The target is charged multivesicular body protein 2a (CHMP2A), a eukaryotic protein of the ESCRT-III machinery that remodels membranes. The binder is a minibinder of 81 residues. All structures and outcomes on this page are computed; none is measured.

Target sequence: MDFLFGARKTPAERIKEYNRQIKRSVRELERERMGLERQEKKLMSDIKKAAKDGQIDSAKIMAKDLVRTRGYIKKMYKMKSHMEAVSLRLQTMQSSAQMAQCMKGVTKVMGRMNKKMNLPQISKIMQEFEKQNEMMGAAAMTCTMQPLEGQSMRDTHK

Starting design: MSNKSIEELAEEVLERAKKVKFKNAKERFEWYKKEIDSIPDLSEDERLLLKILVAEQSGNEDERQSLLKKMLKDIVEEREQ

Predicted starting complex, target first:
């Protein structure tokens, strides 16, 4: 069955699509990170109050939560940095197949990071990212199979 | 990135310590600190929490209190570390 989805896309248009997807995912990760940072600030305030009031056991429990929250924030910065590095790398690629393979690699790394955090909102973001990469990869393969000049093998649009 | 929980890491350090002979509790806790400091990819906050957990689980109450006091002081005074 032939792909008949719209007009063929240039490598530059493919890069633009992948970058829009990356930027969308980064925005969602930033929103979740900001929520964690608000939680961090509340924990710091509560720890200060508990320590001042001599509630050392309560402060200890909250300090454990604080360290865990800070760890998640650090991992989300790493996730963002990885996605942004991929965005820069895509700009040097000449092949839609290379771009699709690069995006698959990003999804694997992000998936491993998220499993260890077990954060459902991040899982949703990564699942949508993977779906879009699979769709764009299939379309990229169709576009990159252009025949030799002057010869028509198969056209992906009418 | 290796992301074993702090509790898992504490159990591993304590299990390794069972195979080592120590002259006294002070030498044992210094060994714990060296082992914890050698774990890759931990922040200073994570290392400090891990040391507190190991001190708690190993009965090193003086070290636990000292490290917990340090951690709480760092948090209370947290500005630019």

The site lies mainly on target helices, between Met44 and Lys78, with a loop at Lys115 to Asn118 alongside. Lysines and arginines dominate it, but Met44, Ile47, Ala59, Ala63, Leu66 and Val67 offer greasy patches between the charges. The starting design meets it with helices 1, 3 and 4. Its Glu7, Asp45 and Glu56 form modelled salt bridges with target Arg68, Arg70 and Lys60, while Leu49, Leu68, Met71, Leu72 and Ile75 cover less polar ground. This design is the first current lead, and each mutant is compared with the lead of its moment.

## Trial 1: positions 8, 76 and 79

This mutant combines glutamate 8 to leucine on helix 1 with valine 76 to isoleucine and arginine 79 to methionine on helix 4. Predicted binding is improved, and all three mutations carry forward. Arg79 has no lasting contact in the old model; Met79 lies against target Met44, Ser45 and Lys48. Position 76 stays on Lys48, and position 8 touches nothing consistently before or after. Glu80 also gains a salt bridge with Lys48. Removing a positive charge near Lys48 probably helps, though the three mutations are not separated.

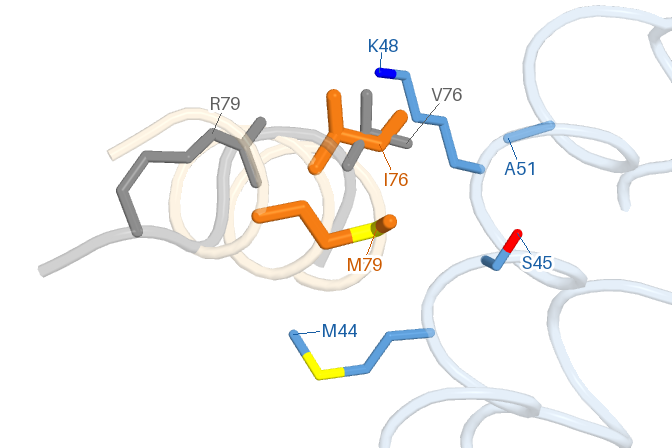
Arginine 79 to methionine and valine 76 to isoleucine near target Met44, Ser45, Lys48 and Ala51, with the old side chains gray, the new ones orange and the target's residues blue. The close-ups each come from a single predicted structure, whose polar contacts are dashed; a bond that most other predictions lack is treated as absent in the text.

## Trial 2: positions 1, 5 and 71

Methionine 1 to histidine and serine 5 to glutamine change the N-terminal loop, and methionine 71 to tyrosine changes helix 4. The modelled interface deteriorates badly, so the lead stays. In the lead, Met1 covers target Gly71 and Lys75, Ser5 just reaches Lys116, and Met71 sits on Ala63. The mutant has no reliable predicted placement, so its new contacts cannot be read. A bulkier, more polar tyrosine may suit the small Ala63 poorly, but the loop mutations could be responsible too.

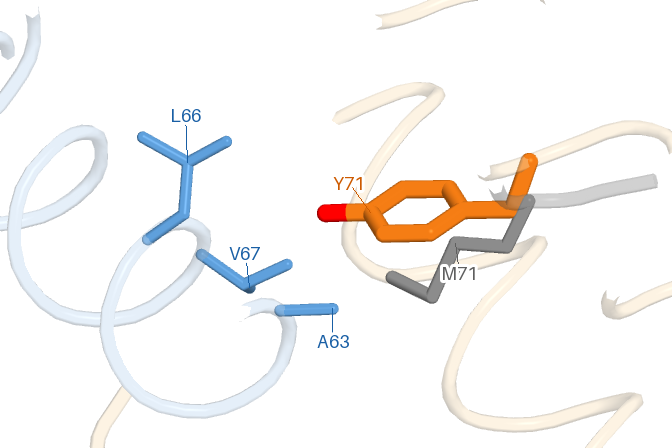
Methionine 71 to tyrosine, with target Ala63, Leu66 and Val67.

## Trial 3: positions 3, 7 and 52

The mutations are asparagine 3 to aspartate in the N-terminal loop, glutamate 7 to aspartate on helix 1 and isoleucine 52 to valine on helix 3. Predicted binding is improved again, and the mutant becomes the current lead. Asp7 keeps the salt bridge that Glu7 makes with target Lys64. Residue 3 gives up a backbone hydrogen bond to Lys116 and now only grazes it, while residue 52 has no stable contact either way. Extra negative charge near Lys116 may help, but the contacts do not settle which mutation matters.

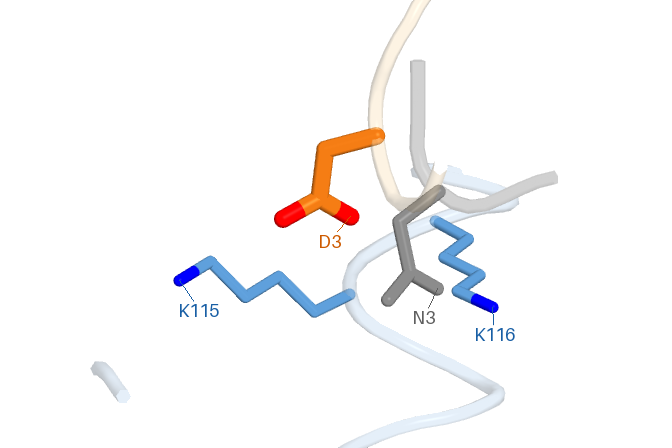
Asparagine 3 to aspartate, with target Lys115 and Lys116.

## Trial 4: position 56

Here the sole mutation is glutamate 56 to aspartate, on helix 3. Predicted binding is reduced, and glutamate stays in the lead. Both side chains carry a negative charge, and both form a salt bridge with target Lys60 in the models. The contact list therefore shows no loss; the likeliest difference is length, since aspartate is shorter and may hold the lysine less well.

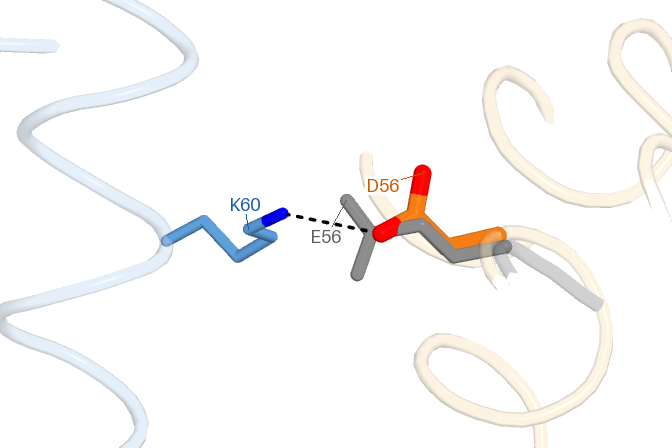
Glutamate 56 to aspartate, with target Lys60.

## Trial 5: position 7

On helix 1, aspartate 7 to tryptophan is tested alone. Predicted binding is sharply reduced, and the mutation is dropped. Asp7 pairs with target Lys64 in the lead, whereas the tryptophan mutant has no dependable modelled pose. The probable reason is that a large, neutral ring cannot replace a negative charge facing a lysine.

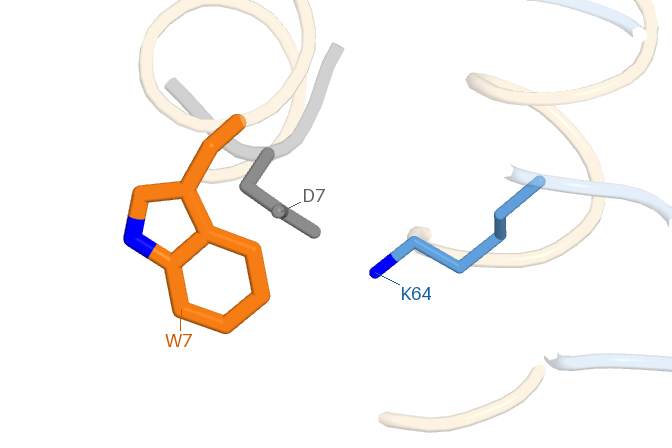
Aspartate 7 to tryptophan, laid onto the earlier design's pose, with target Lys64.

## Trial 6: positions 49, 75 and 79

This mutant carries leucine 49 to phenylalanine on helix 3, plus isoleucine 75 to phenylalanine and methionine 79 to asparagine on helix 4. The modelled interface deteriorates severely, and the lead is unchanged. The lead has Leu49 on target Lys64 and Val67, Ile75 on Met44, Ile47 and Leu66, and Met79 on Met44, Ser45 and Lys48. None of these contacts can be traced in the mutant, whose placement is unreliable. Two larger rings and a polar asparagine may disturb this greasy stretch, but their effects cannot be told apart.

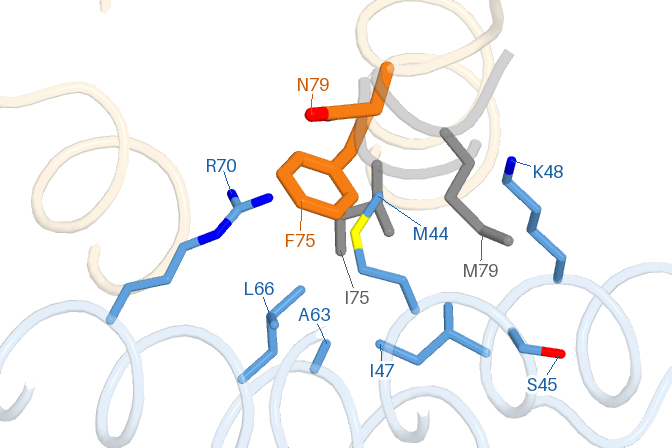
Isoleucine 75 to phenylalanine and methionine 79 to asparagine, with target Met44, Ser45, Ile47, Lys48, Ala63, Leu66 and Arg70.

## Trial 7: positions 3, 75 and 80

Aspartate 3 to glutamate sits in the N-terminal loop; isoleucine 75 to phenylalanine and glutamate 80 to arginine are on helix 4. Predicted binding is much reduced, and none of the three is kept. Glu3 does gain a salt bridge with target Lys75. Phe75, however, leaves Met44 and Ile47 for Ala63 while staying on Leu66, and Arg80 places a positive charge near Lys48, where Glu80 forms a salt bridge. That like-charge clash is a plausible cost, though not an isolated one.

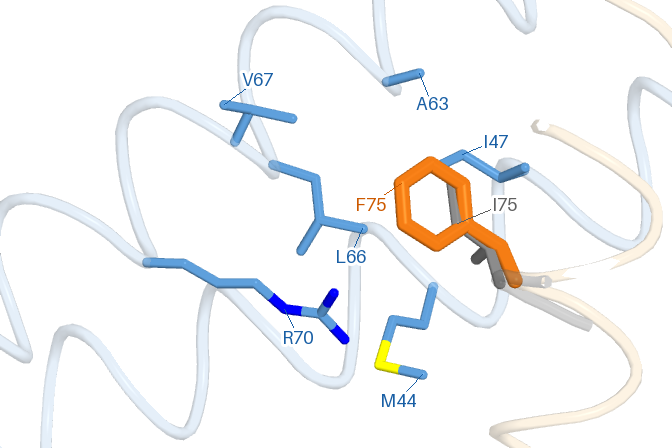
Isoleucine 75 to phenylalanine, with target Met44, Ile47, Ala63, Leu66, Val67 and Arg70.

## Trial 8: positions 49, 75 and 78

Leucine 49 to isoleucine on helix 3 joins isoleucine 75 to methionine and glutamate 78 to aspartate on helix 4. The modelled interface deteriorates greatly, and the lead stands. Before the change, Leu49 covers target Lys64 and Val67, Ile75 covers Met44, Ile47 and Leu66, and Glu78 touches Met44 while pairing with Arg70. With no trustworthy pose for the mutant, the contacts cannot say which substitution does the damage.

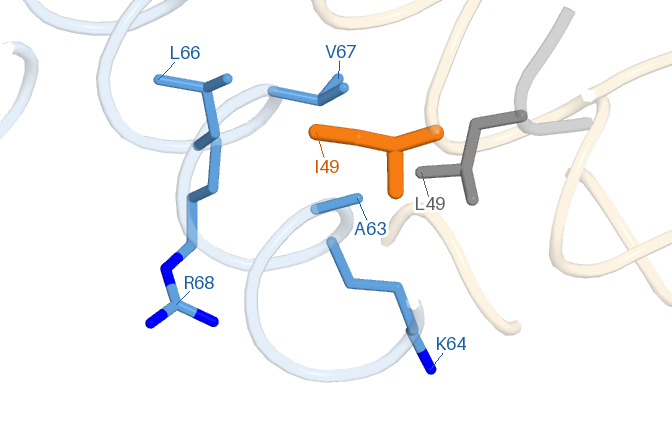
Leucine 49 to isoleucine, laid onto the earlier design's pose, with target Ala63, Lys64, Leu66, Val67 and Arg68.

## Trial 9: positions 72, 78 and 79

All three mutations are on helix 4: leucine 72 to isoleucine, glutamate 78 to methionine and methionine 79 to glutamine. Predicted binding is reduced, so the lead remains. Ile72 keeps Leu72's contacts with target Ile56 and Ala59. Met78 loses the salt bridge with Arg70 and only skims that residue and Met44, while Gln79 holds on to Met44 but not Ser45 or Lys48. Met1 gains contact with Gly71. The lost charge pair is a likely contributor, but the mutations are not separated.

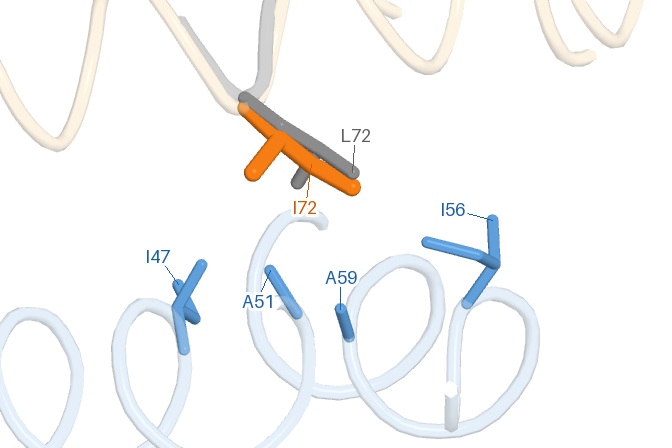
Leucine 72 to isoleucine, with target Ile47, Ala51, Ile56 and Ala59.

## Trial 10: positions 68, 75 and 76

Again on helix 4, the mutant has leucine 68 to tyrosine, isoleucine 75 to methionine and isoleucine 76 to methionine. The modelled interface deteriorates, and the mutations are not adopted. Tyr68 gives up target Ile56, stays on Lys60 and adds contact and a hydrogen bond with Lys64. Met75 trades Met44 and Ile47 for Ala63 and Val67, and Met76 adds Ala51 to Lys48. The whole pose shifts: Glu56 loses its salt bridge with Lys60, while Glu11 gains one with Lys116. With contacts both won and lost, the list does not explain the result.

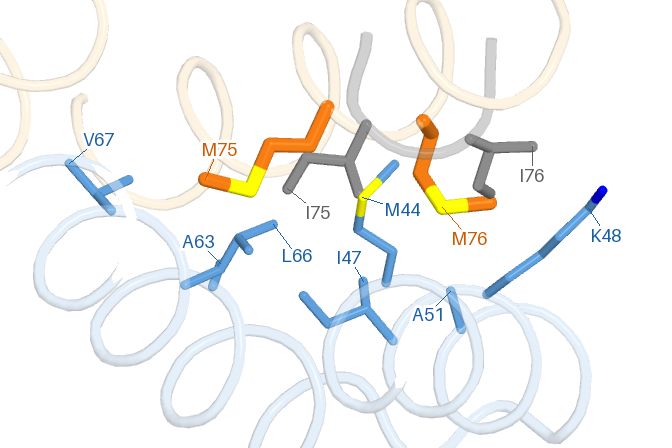
Isoleucine 75 to methionine and isoleucine 76 to methionine, with target Met44, Ile47, Lys48, Ala51, Ala63, Leu66 and Val67.

## Trial 11: position 49

Leucine 49 to isoleucine, on helix 3, is now made by itself. Predicted binding is strongly reduced, and leucine remains. Ile49 still lies on target Lys64 and Val67, exactly the residues Leu49 covers. The two side chains are equal in size and similarly greasy, so the contacts leave this large effect unexplained.

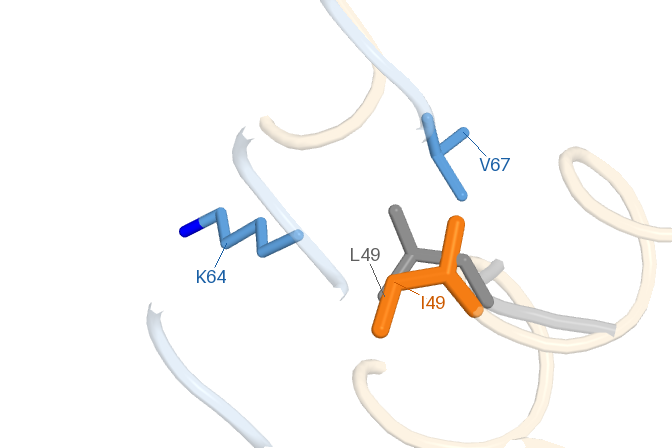
Leucine 49 to isoleucine, the old binder laid onto the new pose, with target Lys64 and Val67.

## Trial 12: position 49

The same helix 3 position changes from leucine 49 to methionine. Predicted binding is improved, and methionine enters the current lead. Met49 keeps target Lys64 and Val67 and adds Arg68. The pose shifts too: Asp7 and Glu56 leave Lys64 and Lys60, and in the new lead they pair with Arg68 and Lys64. Asp3 forms a backbone hydrogen bond to Lys75 and touches Met113, while Ser5's side chain hydrogen-bonds to the backbone of Lys115. Methionine's longer, flexible chain probably helps it reach Arg68.

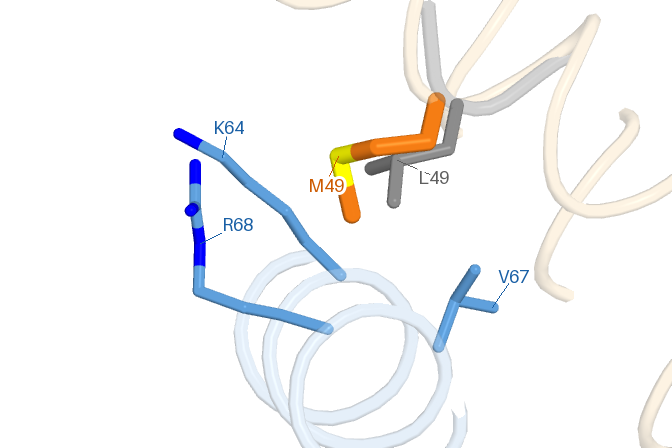
Leucine 49 to methionine, the old binder laid onto the new pose, with target Lys64, Val67 and Arg68.

## Trial 13: positions 7, 8 and 78

Aspartate 7 to valine and leucine 8 to alanine change helix 1, and glutamate 78 to lysine changes helix 4. Predicted binding drops heavily, and the lead is kept. There, Asp7 pairs with target Arg68, Leu8 covers Lys115 and Lys116, and Glu78 pairs with Arg70. The mutant yields no firm placement. It removes one negative charge and reverses another on a positive surface, which probably hurts, though the smaller alanine may contribute.

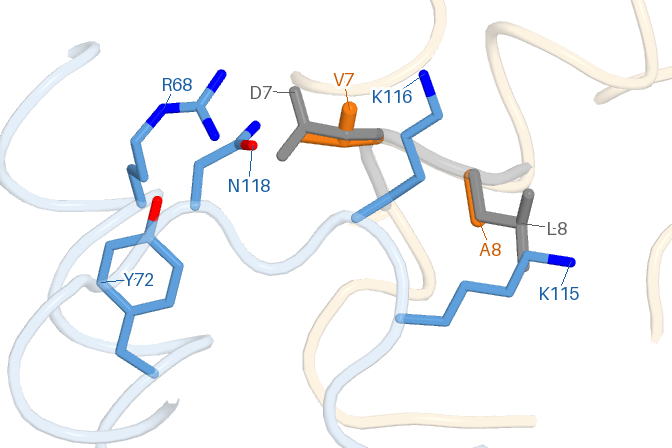
Aspartate 7 to valine and leucine 8 to alanine, laid onto the earlier design's pose, with target Arg68, Tyr72, Lys115, Lys116 and Asn118.

## Trial 14: positions 5, 46 and 71

This mutant brings together serine 5 to leucine in the N-terminal loop, glutamate 46 to glutamine on helix 3 and methionine 71 to leucine on helix 4. Predicted binding is reduced, and the lead does not change. Leu5 loses Ser5's hydrogen bond to the backbone of target Lys115. Gln46 exchanges a salt bridge with Lys74 for contact with Val67, and Leu71 keeps only a light touch on Ala63, without Lys64 or Val67. The pose shifts, and Asp3 loses its contacts with Lys75 and Met113. Fewer polar and charged contacts may account for the drop, but no single mutation can be blamed.

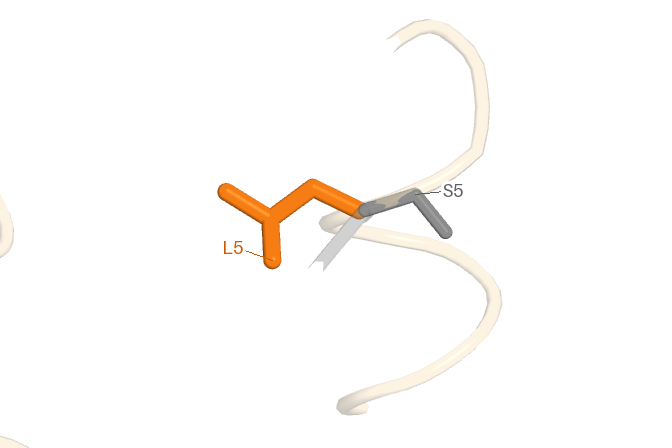
Serine 5 to leucine, the old binder laid onto the new pose, with no target residue close enough to be drawn.

## Trial 15: position 56

Glutamate 56 to phenylalanine is the only mutation, on helix 3. The modelled interface deteriorates drastically, and glutamate stays. In the lead, Glu56 forms a salt bridge with target Lys64; the mutant's pose is too uncertain to show a replacement. Phenylalanine has no charge to offer the lysine, which is the likely problem.

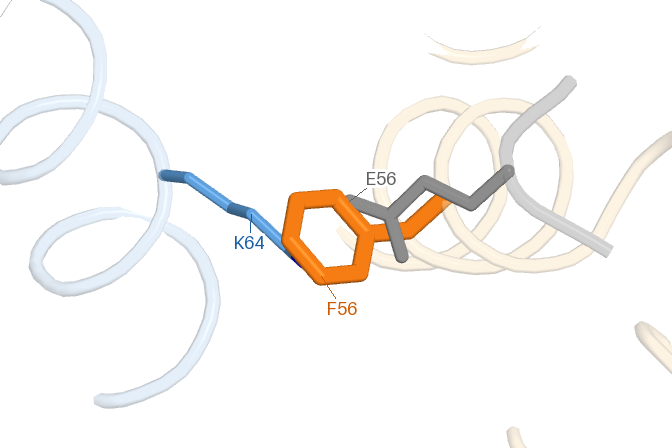
Glutamate 56 to phenylalanine, laid onto the earlier design's pose, with target Lys64.

## Trial 16: positions 56, 68 and 79

Glutamate 56 to leucine on helix 3 is combined with leucine 68 to methionine and methionine 79 to phenylalanine on helix 4. Predicted binding is far weaker, and the lead stays as it is. Its Glu56 pairs with target Lys64, Leu68 rests on Lys60, and Met79 covers Met44, Ile47 and Lys48. The mutant has no reliable pose. Losing the charge at position 56 is a reasonable suspect, but the other two changes cannot be cleared.

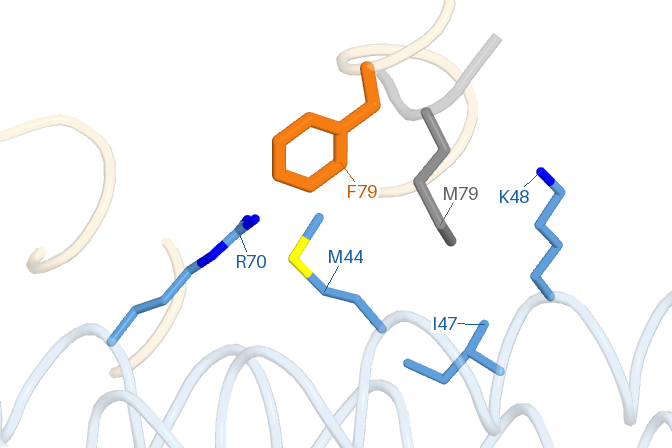
Methionine 79 to phenylalanine, laid onto the earlier design's pose, with target Met44, Ile47, Lys48 and Arg70.

## Trial 17: positions 4, 5 and 7

Lysine 4 to serine and serine 5 to methionine alter the N-terminal loop, and aspartate 7 to glutamine alters the start of helix 1. The modelled interface deteriorates markedly, and all three are rejected. Ser4 moves from a faint contact with target Lys75 to one with Asn118. Met5 lies on Lys116 but lacks the hydrogen bond to the backbone of Lys115, and Gln7 loses the salt bridge with Arg68. Asp3 and Leu8 also lose contacts. Glutamine is polar but uncharged, so the missing charge pair probably matters.

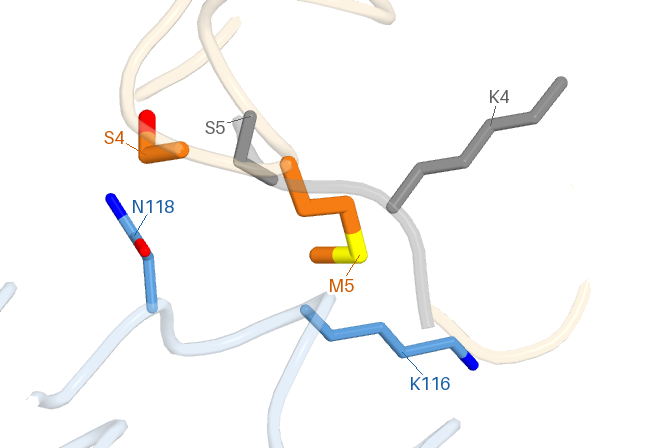
Serine 5 to methionine and lysine 4 to serine, the old binder laid onto the new pose, with target Lys116 and Asn118.

## Trial 18: positions 2, 56 and 68

The mutations are serine 2 to alanine in the N-terminal loop, glutamate 56 to arginine on helix 3 and leucine 68 to phenylalanine on helix 4. Predicted binding is severely reduced, and the lead is retained. In it, Ser2 lightly meets target Lys75 and Lys78, Glu56 pairs with Lys64, and Leu68 rests on Lys60. The mutant's placement is unreliable. Arginine puts a positive charge where the lead answers a lysine with a negative one, a probable but not isolated cause.

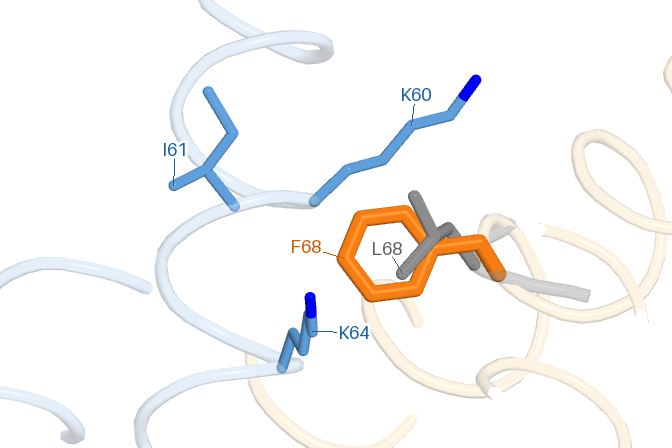
Leucine 68 to phenylalanine, laid onto the earlier design's pose, with target Lys60, Ile61 and Lys64.

## The best design

The overall best is the mutant from trial 12. It differs from the starting design by aspartate at 3 and 7, leucine at 8, methionine at 49 and 79, valine at 52 and isoleucine at 76. Its predicted binding is far better than the start's, and its modelled interface is confident.

Final design: MSDKSIDLLAEEVLERAKKVKFKNAKERFEWYKKEIDSIPDLSEDERLMLKVLVAEQSGNEDERQSLLKKMLKDIIEEMEQ

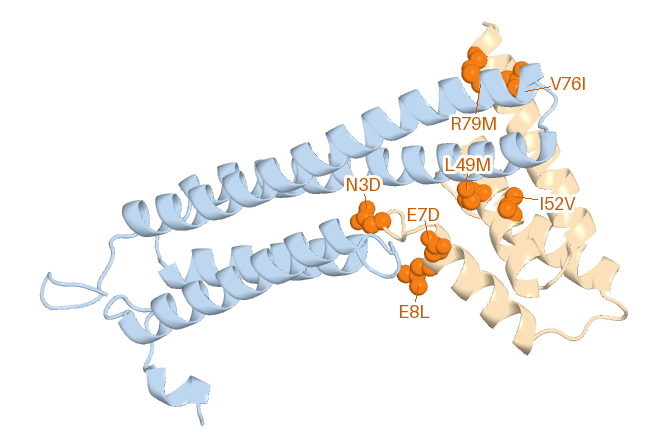
The whole final complex, with the target pale blue, the binder pale orange and the side chains that differ from the start shown as orange spheres.

## What this target wants from a binder

The predictions favor negative side chains facing the target's lysines and arginines. Position 56 is the clearest case: glutamate is preferred, aspartate alone is worse and phenylalanine alone far worse. Position 7 favors aspartate over tryptophan, the one replacement tested alone since aspartate arrived. Glutamates at 11, 46 and 78 also form modelled salt bridges, with Lys116, Lys74 and Arg70; changes at 46 and 78 were tried only in losing combinations.

Between the charges, the interface favors fitted, flexible or branched greasy side chains. Methionine at 49 beats leucine, and isoleucine there is much worse than leucine, although its contacts look the same. Leu68, Met71, Leu72, Ile75 and Met79 line the helix 4 face; every substitution tried at these positions in the designs that carry them came in a losing group, so their individual worth is less certain. In the loop, Ser5 offers a small polar side chain to the backbone of Lys115, again with only grouped evidence.

What to avoid, on these predictions, is losing the negative charge at 7 or 56, and probably adding positive charge near Lys48, Lys64 or Arg70. Large aromatic rings are also a poor bet: every mutant that introduces one does worse, though only those at 7 and 56 were tested alone.